# Shaping an Antibody Surface for a Core-Binding Domain

The target is a core-binding (CB) domain-containing protein from Gammaproteobacteria, and the sequence shown may be only one domain of it. Such domains are best known from tyrosine recombinases, where they help grip DNA.

Target sequence: MEKEIFTNDSECRKCLEPLQRKFEGYLARNLSPRTVRKQTTIIGLFIDFLCFDCALKNLDEITVGMANSYFRRWYISKIGDATESELKTAIKKFFVFLDEEMGIRNEKVLCSFKRK

The site combines helical residues (R34, R37, T41, L45, W74, K78, I79, S85, E86) with loop residues (S32, G80, D81, A82, T83). It offers basic, acidic and greasy patches side by side. The binder is an antibody Fv, numbered sequentially along each chain.

Starting heavy and light chains: VH: EVKLHQSGAELVNPGASVKISCKAPGYYFKYSPIEWVKQRPGHGLEWIGEIDPKNGESNYNEKFKDKATFTADTSSNTAYMQLSSLTSDDSAVYYCAKSSFRYWGQGTTVTVSS VL: DIELTQSPSSMYASLGERVTITCKASQDVDDKLNWFQQKPGKSPKTLIYHANKLQDGVPSRFSGSGSGQDYSLIISSLEFEDMGIYYCLQSAGDSSTFGGGTKLELK

Predicted structure:
């Protein structure tokens, strides 16, 4: 999992943006357009959070805290237009998508969703 | 407090079109849909549809898909709804709302003359 | 479309009374349920968003409860300024839908 190291925030966002677009296509297989737009927007803001607030250097650095409680607090304080359940669902689907479709597995984050 | 400002009342002829504006403040204009709602006298609230200002994609209530057209201009933080082929059934107050209907505009009364 | 059934459609209540208005959804709306108050000639005012969150500037006598398909708006002690029409709205489905409204009048 050493494919990419982002040298700055803008490069982080540029490099992660294709994942957002592919995620949108993945969601569209089974979900309504309204839901796809909402969950894709949430993930776009998650990428913004990772790149600009967390200064993420690569995908392997995403912690359980970043994917869950830290992002939810950030989103609710800054945007506030989604429920905690919506945020959890979008994030879970994103990490499942990364694992199943992109071969990018974050074991710690995926395990945090089990039994829930 | 977030306040949405709508354009003023309209008195229009049958068969004409009208365009209502809704200006929303601030940084987050593009991060939530603008919602449009109709209320005729003596009736409840009806959802017309929404527009995602980031990409211009719209989701219409089927009842209104041939009546309403949405646009948005992120540079001016303004959304628009155009109502076409107006009839007396279109006489109503029209509202915009934002951030999962947490904030509402003051309403725009459209009166279609007989 | 997800249908919302508000109960009652109208009611009379006395000052100081605890008032409960219900909203039943035809399917699970996952707390994407809002409550509004509307007074004659005014725009709707958001009281509660996401099932139970109090909107800024709304008095604490208002609260929301419920989950899944069954939601309630509660006014703990009715005041004169609380007269008006109350609506619920869901934003979980492909389309948003409003309940039919509940008119609250002074007894």
């Amino acid at each position: 999992m050493e494919k990419e190291i982002f040298t700055n925030d803008s490069e982080c966002r540029k490099c992660l943006e294709p994942l957002q677009r592919k995620f949108e296509g993945y969601l569209a297989r089974n979900l309504s357009p309204r839901t796809v737009r909402k969950q894709t927007t949430i993930i776009g803001l998650f990428i913004d959070f990772l790149c600009f607030d967390c200064a993420l250097k690569n995908l392997d650095e995403i912690t359980v805290g970043m994917a869950n409680s830290y992002f939810r607090r950030w989103y609710i304080s800054k945007i506030g237009d989604a429920t905690e359940s919506e945020l959890k669902t979008a994030i879970k689907k994103f990490f499942v998508f990364l694992d199943e479709e992109m071969g990018i597995r974050n074991e710690k984050v995926l395990c945090s969703f089990k039994r829930k | 407090e977030v306040k949405l400002h709508q354009s003023g009342a309209e008195l229009v002829n049958p068969g004409a079109s009208v365009k209502i504006s809704c200006k929303a403040p601030g940084y987050y204009f593009k991060y939530s849909p603008i919602e449009w709602v109709k209320q005729r006298p003596g009736h409840g609230l009806e959802w017309i549809g929404e527009i995602d200002p980031k990409n211009g994609e719209s989701n219409y209530n089927e009842k209104f898909k041939d009546k309403a057209t949405f646009t948005a201009d992120t540079s001016s933080n303004t959304a628009y709804m155009q109502l076409s082929s107006l009839t007396s059934d279109d006489s109503a107050v029209y509202y915009c709302a934002k951030s999962s209907f947490r904030y509402w505009g003051q309403g725009t009364t459209v009166t279609v003359s007989s | 479309d997800i249908e919302l059934t508000q109960s009652p459609s109208s009611m009379y209540a006395s000052l100081g009374e605890r008032v409960t208005i219900t909203c039943k959804a035809s399917q699970d709306v996952d707390d994407k349920l809002n409550w509004f108050q509307q007074k004659p000639g005014k725009s709707p005012k958001t009281l509660i968003y996401h099932a139970n969150k109090l909107q800024d500037g709304v008095p604490s006598r208002f609260s929301g409860s419920g989950s899944g398909q069954d939601y309630s708006l509660i006014i703990s002690s009715l005041e004169f300024e609380d007269m008006g029409i109350y609506y619920c709205l869901q934003s979980a489905g492909d389309s948003s839908t409003f309940g039919g409204g509940t008119k609250l009048e002074l007894k």

Structures and outcomes alike are computed from modelled interfaces, not measured. Each mutant is built on the reference, the best design so far, and replaces it only if predicted to be better.

## Heavy-chain S to N at 99, light-chain S to D at 96

Binding affinity following S to N at heavy-chain position 99 and S to D at light-chain position 96 turns out lower, by prediction. In the reference, heavy-chain S99 (CDR-H3) only grazes target D81, while light-chain S96 (CDR-L3) hydrogen-bonds to target R34. The mutant has no reliable modelled pose. Acidic D96 should suit basic R34, so the contacts leave the loss unexplained. The reference stands.

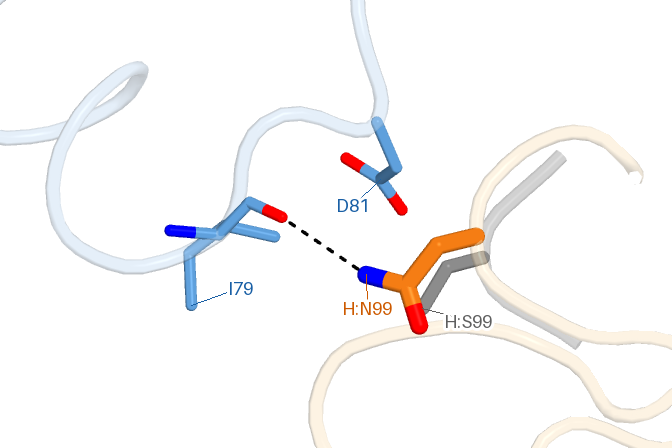
Heavy-chain S to N at position 99 near target I79 and D81, with the old side chain gray, the new one orange and target residues blue. Throughout, dashed lines are the polar contacts of just the one model drawn; the description keeps to bonds found in a majority of the models.

## Heavy-chain E to G at 57 and S to T at 58, light-chain S to D at 96

Against the reference, E to G at heavy-chain position 57, S to T at heavy-chain position 58 and S to D at light-chain position 96 are predicted to leave an essentially unchanged binder. In CDR-H2, E57 gives up its salt bridge with target R37, and G57 and T58 make only slight contact there. Light-chain D96 gains a salt bridge with target R34, while neighbouring D94 loses its hydrogen bond to target S32. The new charge pair may offset the lost one. The reference is kept.

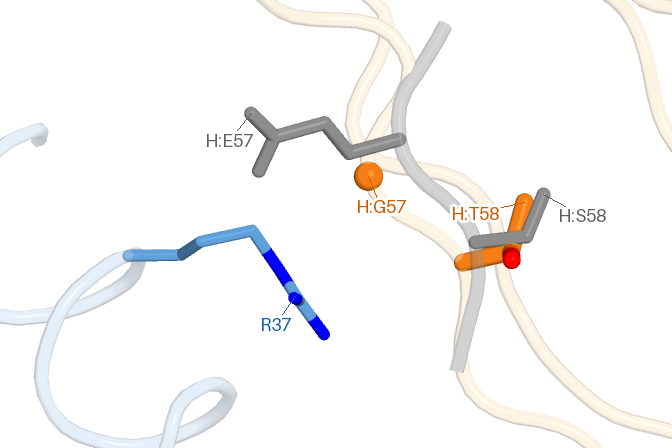
Heavy-chain E to G at position 57 and S to T at position 58, beside target R37.

## Heavy-chain S to L at 100, light-chain K to Y at 32 and S to N at 91

Engagement of the target by the mutant with S to L at heavy-chain position 100, K to Y at light-chain position 32 and S to N at light-chain position 91 is predicted to wane. Heavy-chain S100 (CDR-H3) hydrogen-bonds to the backbone of target D81. Light-chain K32 (CDR-L1) packs against target E86 and forms a salt bridge with it; S91 (CDR-L3) lightly touches target R34. The new contacts cannot be modelled with confidence. Uncharged Y32 cannot replace the salt bridge, a plausible part of the loss. The reference remains.

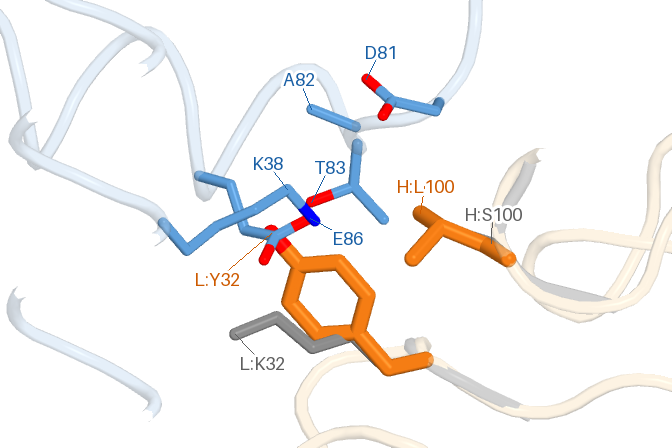
Light-chain K to Y at position 32 and heavy-chain S to L at position 100, laid onto the earlier pose near target K38, D81, A82, T83 and E86.

## Heavy-chain D to Y at 52 and S to T at 58, light-chain S to D at 96

D to Y at heavy-chain position 52, S to T at heavy-chain position 58 and S to D at light-chain position 96 seem, in the prediction, to leave affinity about intact. In CDR-H2, D52 grazes target R37, whereas Y52 packs against target R37 and T41. The backbone of T58 now hydrogen-bonds to R37, and light-chain D96 forms a salt bridge with target R34. Heavy-chain W47 also packs on R34, and S99 hydrogen-bonds to the backbone of target I79. Why these gains bring no predicted benefit is unclear. The reference stays.

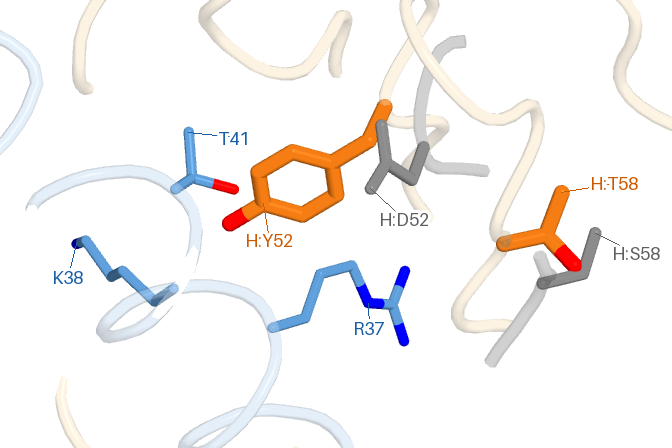
Heavy-chain D to Y at position 52 and S to T at position 58, near target R37, K38 and T41.

## Heavy-chain S to N at 32, light-chain S to L at 91 and D to R at 94

Binding affinity following S to N at heavy-chain position 32, S to L at light-chain position 91 and D to R at light-chain position 94 turns out much lower, by prediction. Heavy-chain S32 (CDR-H1) brushes target D81, and light-chain S91 brushes target R34. Light-chain D94 (CDR-L3) hydrogen-bonds to target S32. No dependable pose shows what replaces these contacts. R94 probably brings unwelcome positive charge towards basic R34. The reference is retained.

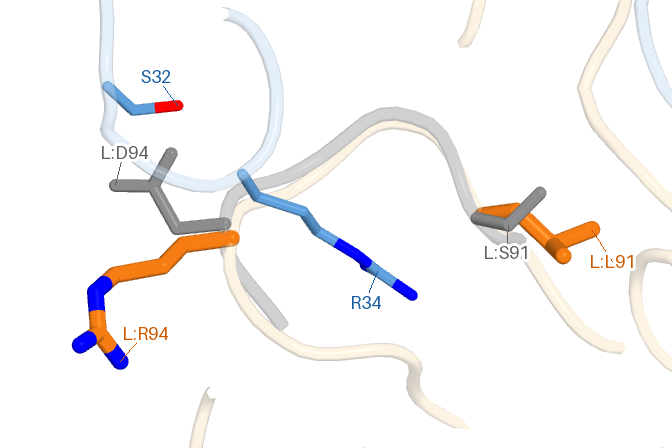
Light-chain D to R at position 94 and S to L at position 91, laid onto the earlier pose near target S32 and R34.

## Heavy-chain E to D at 57, light-chain K to Q at 32 and D to E at 94

Against the reference, E to D at heavy-chain position 57, K to Q at light-chain position 32 and D to E at light-chain position 94 are predicted to leave a poorer binder. The original residues provide salt bridges to target R37 and E86 and a hydrogen bond to target S32, respectively. The mutant's own contacts are uncertain. Two edits preserve charge, but neutral Q32 cannot keep the salt bridge with E86, which may contribute. The reference holds.

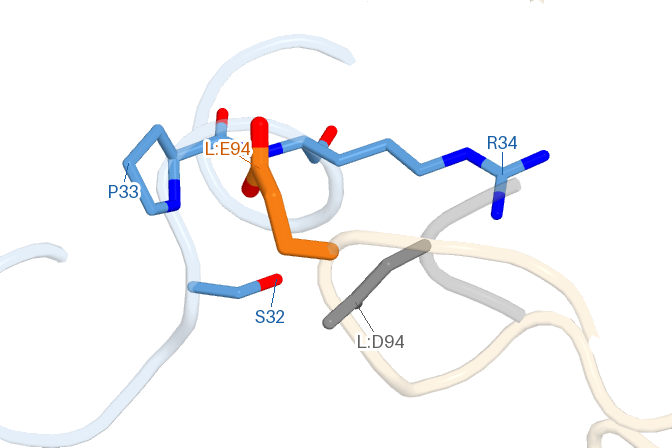
Light-chain D to E at position 94, near target S32, P33 and R34.

## Heavy-chain S to I at 99, light-chain K to Y at 32 and S to D at 96

Engagement of the target by the mutant with S to I at heavy-chain position 99, K to Y at light-chain position 32 and S to D at light-chain position 96 is predicted to wane sharply. Heavy-chain S99 has only a faint contact with target D81. Light-chain K32 pairs with target E86, and S96 hydrogen-bonds to target R34. The model does not settle on a trustworthy replacement interface. Losing the positive charge at position 32 is again a likely handicap, though not an isolated one. The reference is unchanged.

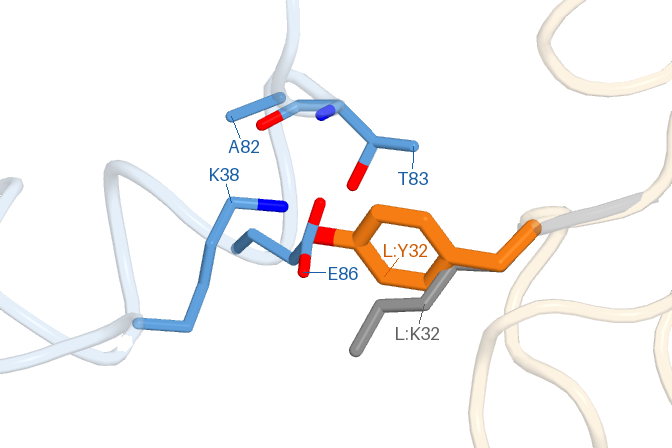
Light-chain K to Y at position 32, laid onto the earlier pose near target K38, A82, T83 and E86.

## Heavy-chain Y to D at 28 and E to S at 50, light-chain G to S at 93

Y to D at heavy-chain position 28, E to S at heavy-chain position 50 and G to S at light-chain position 93 seem to diminish predicted affinity strongly. Heavy-chain Y28 (CDR-H1) packs on target K78 and I79. Two contacts converge on target R34: a salt bridge from heavy-chain E50 (CDR-H2) and a backbone hydrogen bond from light-chain G93 (CDR-L3). Their fate in the mutant is not reliably modelled. S50 has no charge to pair with R34, a probable cost. The reference persists.

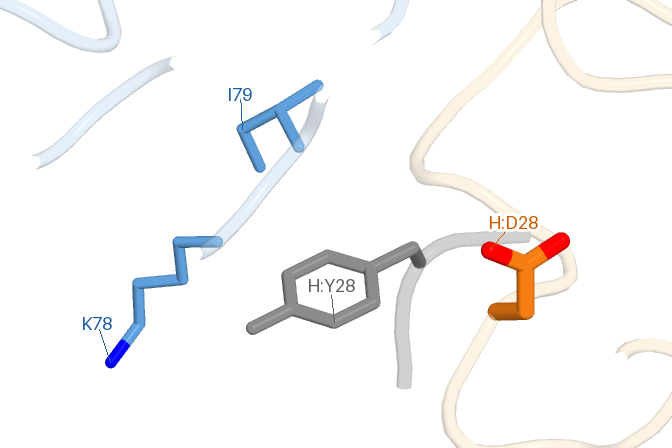
Heavy-chain Y to D at position 28, laid onto the earlier pose near target K78 and I79.

## Heavy-chain Y to R at 28 and D to T at 52

Binding affinity following Y to R at position 28 and D to T at position 52, both heavy-chain edits, turns out lower, by prediction. Y28 packs on target K78 and I79, while D52 makes marginal contact with target R37. The mutant's pose is too uncertain to read new contacts. R28 likely meets repulsion from K78, which is also positive. The reference carries on.

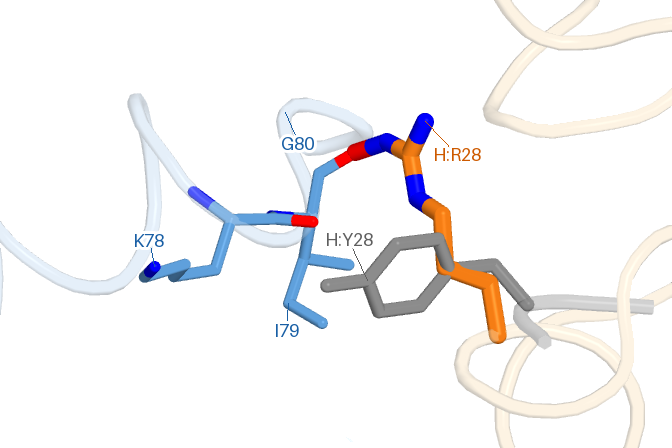
Heavy-chain Y to R at position 28, near target K78, I79 and G80.

## Heavy-chain S to N at 58, light-chain S to G at 91

Against the reference, S to N at heavy-chain position 58 and S to G at light-chain position 91 are predicted to leave a much poorer binder. Heavy-chain S58 lies at the edge of target R37, and light-chain S91 at the edge of target R34; neither makes a substantial contact. With no confident picture of the mutant, the size of the loss goes unexplained. The reference survives.

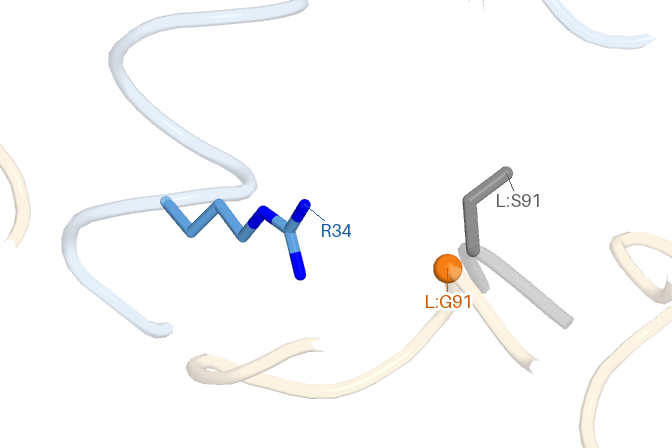
Light-chain S to G at position 91, near target R34.

## Heavy-chain Y to F at 31, light-chain K to S at 32

Engagement of the target by the mutant with Y to F at heavy-chain position 31 and K to S at light-chain position 32 is predicted to wane sharply. Heavy-chain Y31 (CDR-H1) packs on target L45, and light-chain K32 holds target E86 through a salt bridge. The altered interface is not resolved with confidence. F31 keeps an aromatic ring, whereas S32 lacks the charge E86 favors; the latter may matter more, but the edits are not separated. The reference stays in place.

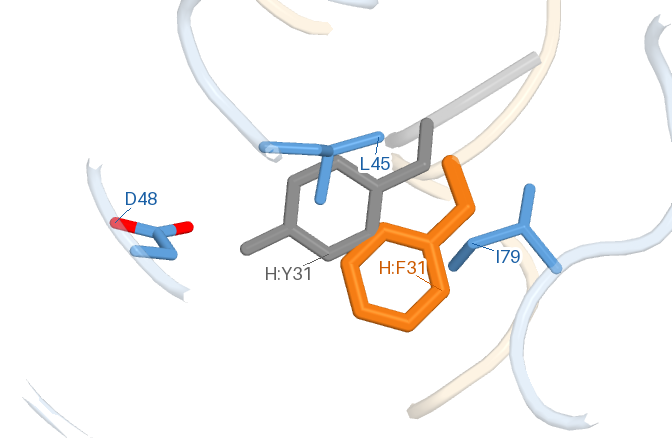
Heavy-chain Y to F at position 31, laid onto the earlier pose near target L45, D48 and I79.

## Heavy-chain Y to K at 31, light-chain D to F at 31 and S to Y at 96

Y to K at heavy-chain position 31, D to F at light-chain position 31 and S to Y at light-chain position 96 seem to diminish predicted affinity strongly. Heavy-chain Y31 packs on target L45, light-chain D31 touches target T83 only weakly, and light-chain S96 hydrogen-bonds to target R34. What follows the edits cannot be placed reliably. Charged K31 is probably a poor match for greasy L45. The reference is not replaced.

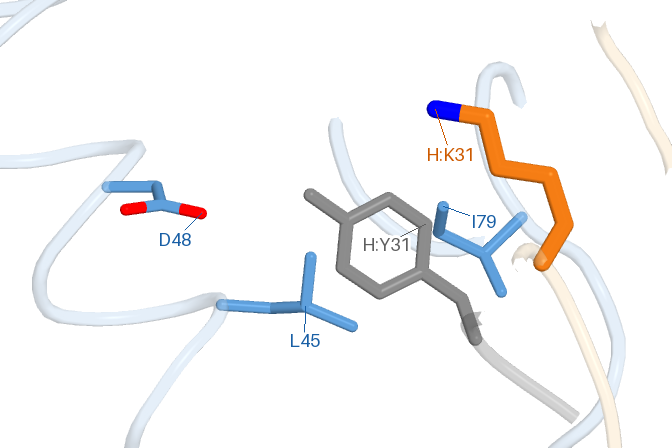
Heavy-chain Y to K at position 31, laid onto the earlier pose near target L45, D48 and I79.

## Heavy-chain Y to P at 28 and S to I at 32, light-chain G to P at 93

Binding affinity following Y to P at heavy-chain position 28, S to I at heavy-chain position 32 and G to P at light-chain position 93 turns out lower, by prediction. Heavy-chain Y28 packs on target K78 and I79, S32 skirts target D81, and the light-chain G93 backbone hydrogen-bonds to target R34. The new arrangement remains unclear in the model. P28 lacks the aromatic ring that covers K78 and I79, a likely loss. The reference endures.

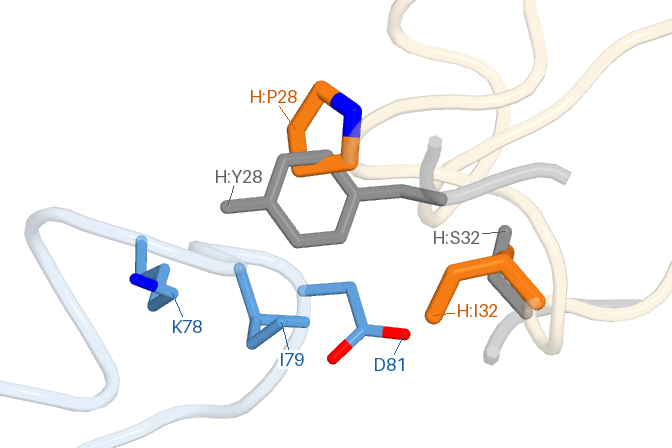
Heavy-chain Y to P at position 28 and S to I at position 32, laid onto the earlier pose near target K78, I79 and D81.

## Heavy-chain S to Q at 32, E to G at 57 and S to T at 58

Against the reference, S to Q at position 32, E to G at position 57 and S to T at position 58, all in the heavy chain, are predicted to leave a better binder. S32 barely meets target D81; Q32 packs on target I79 and hydrogen-bonds to its backbone. G57 forfeits the salt bridge with target R37, while the T58 backbone gains a hydrogen bond to it. Q32's longer polar side chain may compensate for the lost charge pair. All three edits enter the new reference.

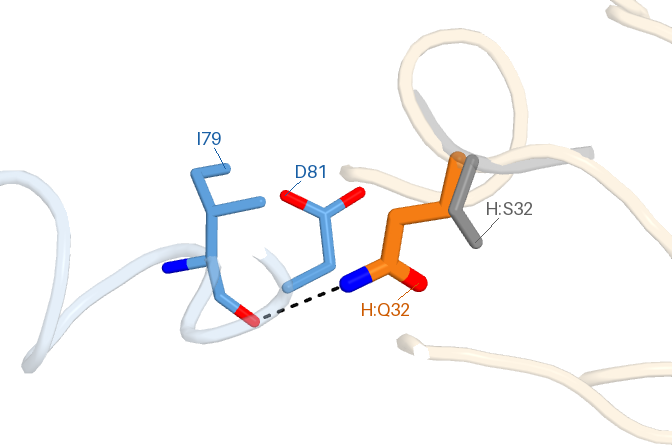
Heavy-chain S to Q at position 32, near target I79 and D81.

## Heavy-chain Y to F at 31, D to L at 52 and S to N at 99

Engagement of the target by the mutant with heavy-chain edits Y to F at position 31, D to L at position 52 and S to N at position 99 is predicted to intensify. F31 still packs on target L45. L52 packs on target R37, where D52 made only slight contact. N99 replaces S99's faint touches with hydrogen bonds to the backbones of target I79 and D81, and packs on D81, although S100 loses its own packing there. N99's larger polar side chain plausibly helps. The three edits join the reference.

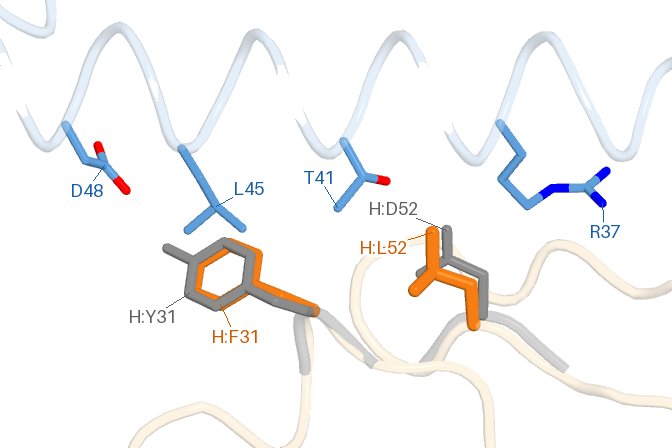
Heavy-chain Y to F at position 31 and D to L at position 52, near target R37, T41, L45 and D48.

## Heavy-chain Y to K at 28, Q to S at 32 and G to I at 57

Y to K at position 28, Q to S at position 32 and G to I at position 57, all heavy-chain edits, seem to diminish predicted affinity strongly. Y28 packs on target K78 and I79, Q32 packs on I79 and hydrogen-bonds to its backbone, and G57 lies lightly against target R37. The mutant yields no firm structural account. K28 probably suffers from like charge near K78. The reference is preserved.

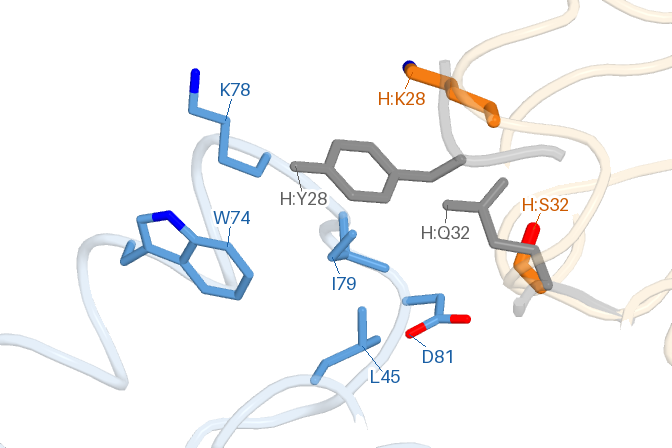
Heavy-chain Y to K at position 28 and Q to S at position 32, laid onto the earlier pose near target L45, W74, K78, I79 and D81.

## Heavy-chain Q to S at 32 and N to D at 55

Binding affinity following Q to S at position 32 and N to D at position 55, both in the heavy chain, turns out higher, by prediction. S32 trades Q32's contacts with target I79 for a hydrogen bond to target D81. D55, like N55, only skims target R37, though its negative charge may suit that basic residue better. Elsewhere, heavy-chain F31 also packs on target T41, and R102 hydrogen-bonds to the backbone of target G80. S100 exchanges its hydrogen bond to D81's backbone for packing on D81. N99 loses its bond to that backbone, and light-chain D30 its bond to target S85. Both edits are adopted.

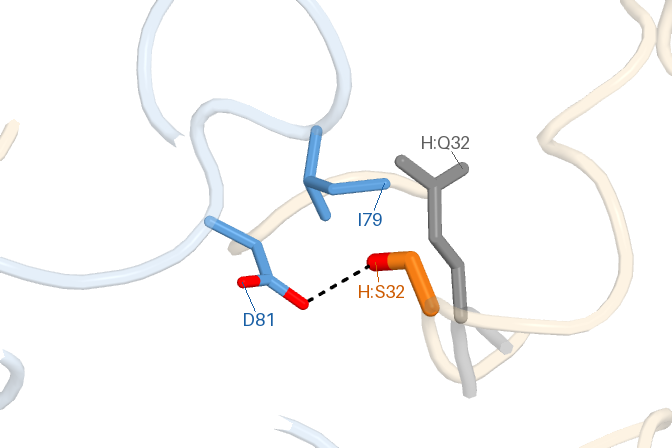
Heavy-chain Q to S at position 32, near target I79 and D81.

## The final design

The last reference is the overall best, predicted to bind far better than the start. It differs at six heavy-chain positions: F31, L52, D55, G57, T58 and N99. Position 32 is S again, as it began. The modelled interface carries moderate confidence.

Final heavy and light chains: VH: EVKLHQSGAELVNPGASVKISCKAPGYYFKFSPIEWVKQRPGHGLEWIGEILPKDGGTNYNEKFKDKATFTADTSSNTAYMQLSSLTSDDSAVYYCAKNSFRYWGQGTTVTVSS VL: DIELTQSPSSMYASLGERVTITCKASQDVDDKLNWFQQKPGKSPKTLIYHANKLQDGVPSRFSGSGSGQDYSLIISSLEFEDMGIYYCLQSAGDSSTFGGGTKLELK

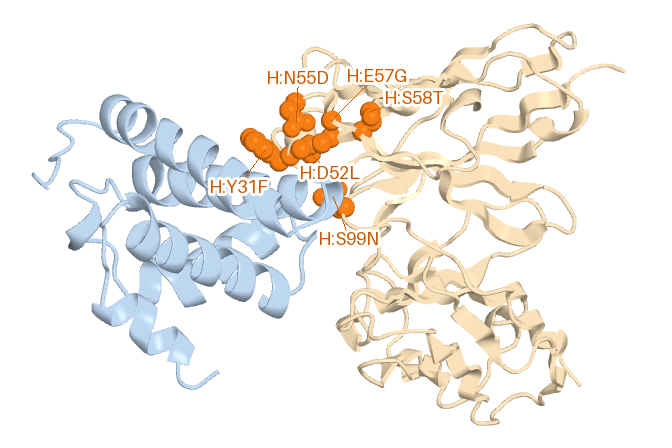
The whole final complex, with the target pale blue, the binder pale orange and the side chains that differ from the start as orange spheres.

## What this target wants from a binder

The predictions favor an aromatic Y at heavy-chain position 28, over target W74, K78 and I79; D, R, P and K there all appear in weaker mutants, though always with other edits. Heavy-chain position 31 favors an aromatic residue against T41 and L45: F belongs to the best design, while K accompanies a large loss.

Basic R34 calls for acidic E50 in the heavy chain, supported by the light-chain G93 backbone and S96. D96 can form a salt bridge with R34, but it brings no predicted gain. Near R37, L52 works in the final design, and the salt bridge from E57 appears dispensable in some combinations.

At the D81 loop, small or polar heavy-chain residues fit best: S at positions 32 and 100, N at 99. Q32 also works, but N99 succeeds only in some company. Greasy I32, I99 and L100 all occur in weaker mutants.

In the light chain, K32 is the clearest preference. It pairs with acidic E86, and every mutant replacing it with Y, Q or S is predicted to be weaker, though never in isolation. S91, G93 and D94 are also best left alone on present evidence. Above all, the predictions advise against placing positive charge near K78 or R34, and against removing it beside E86.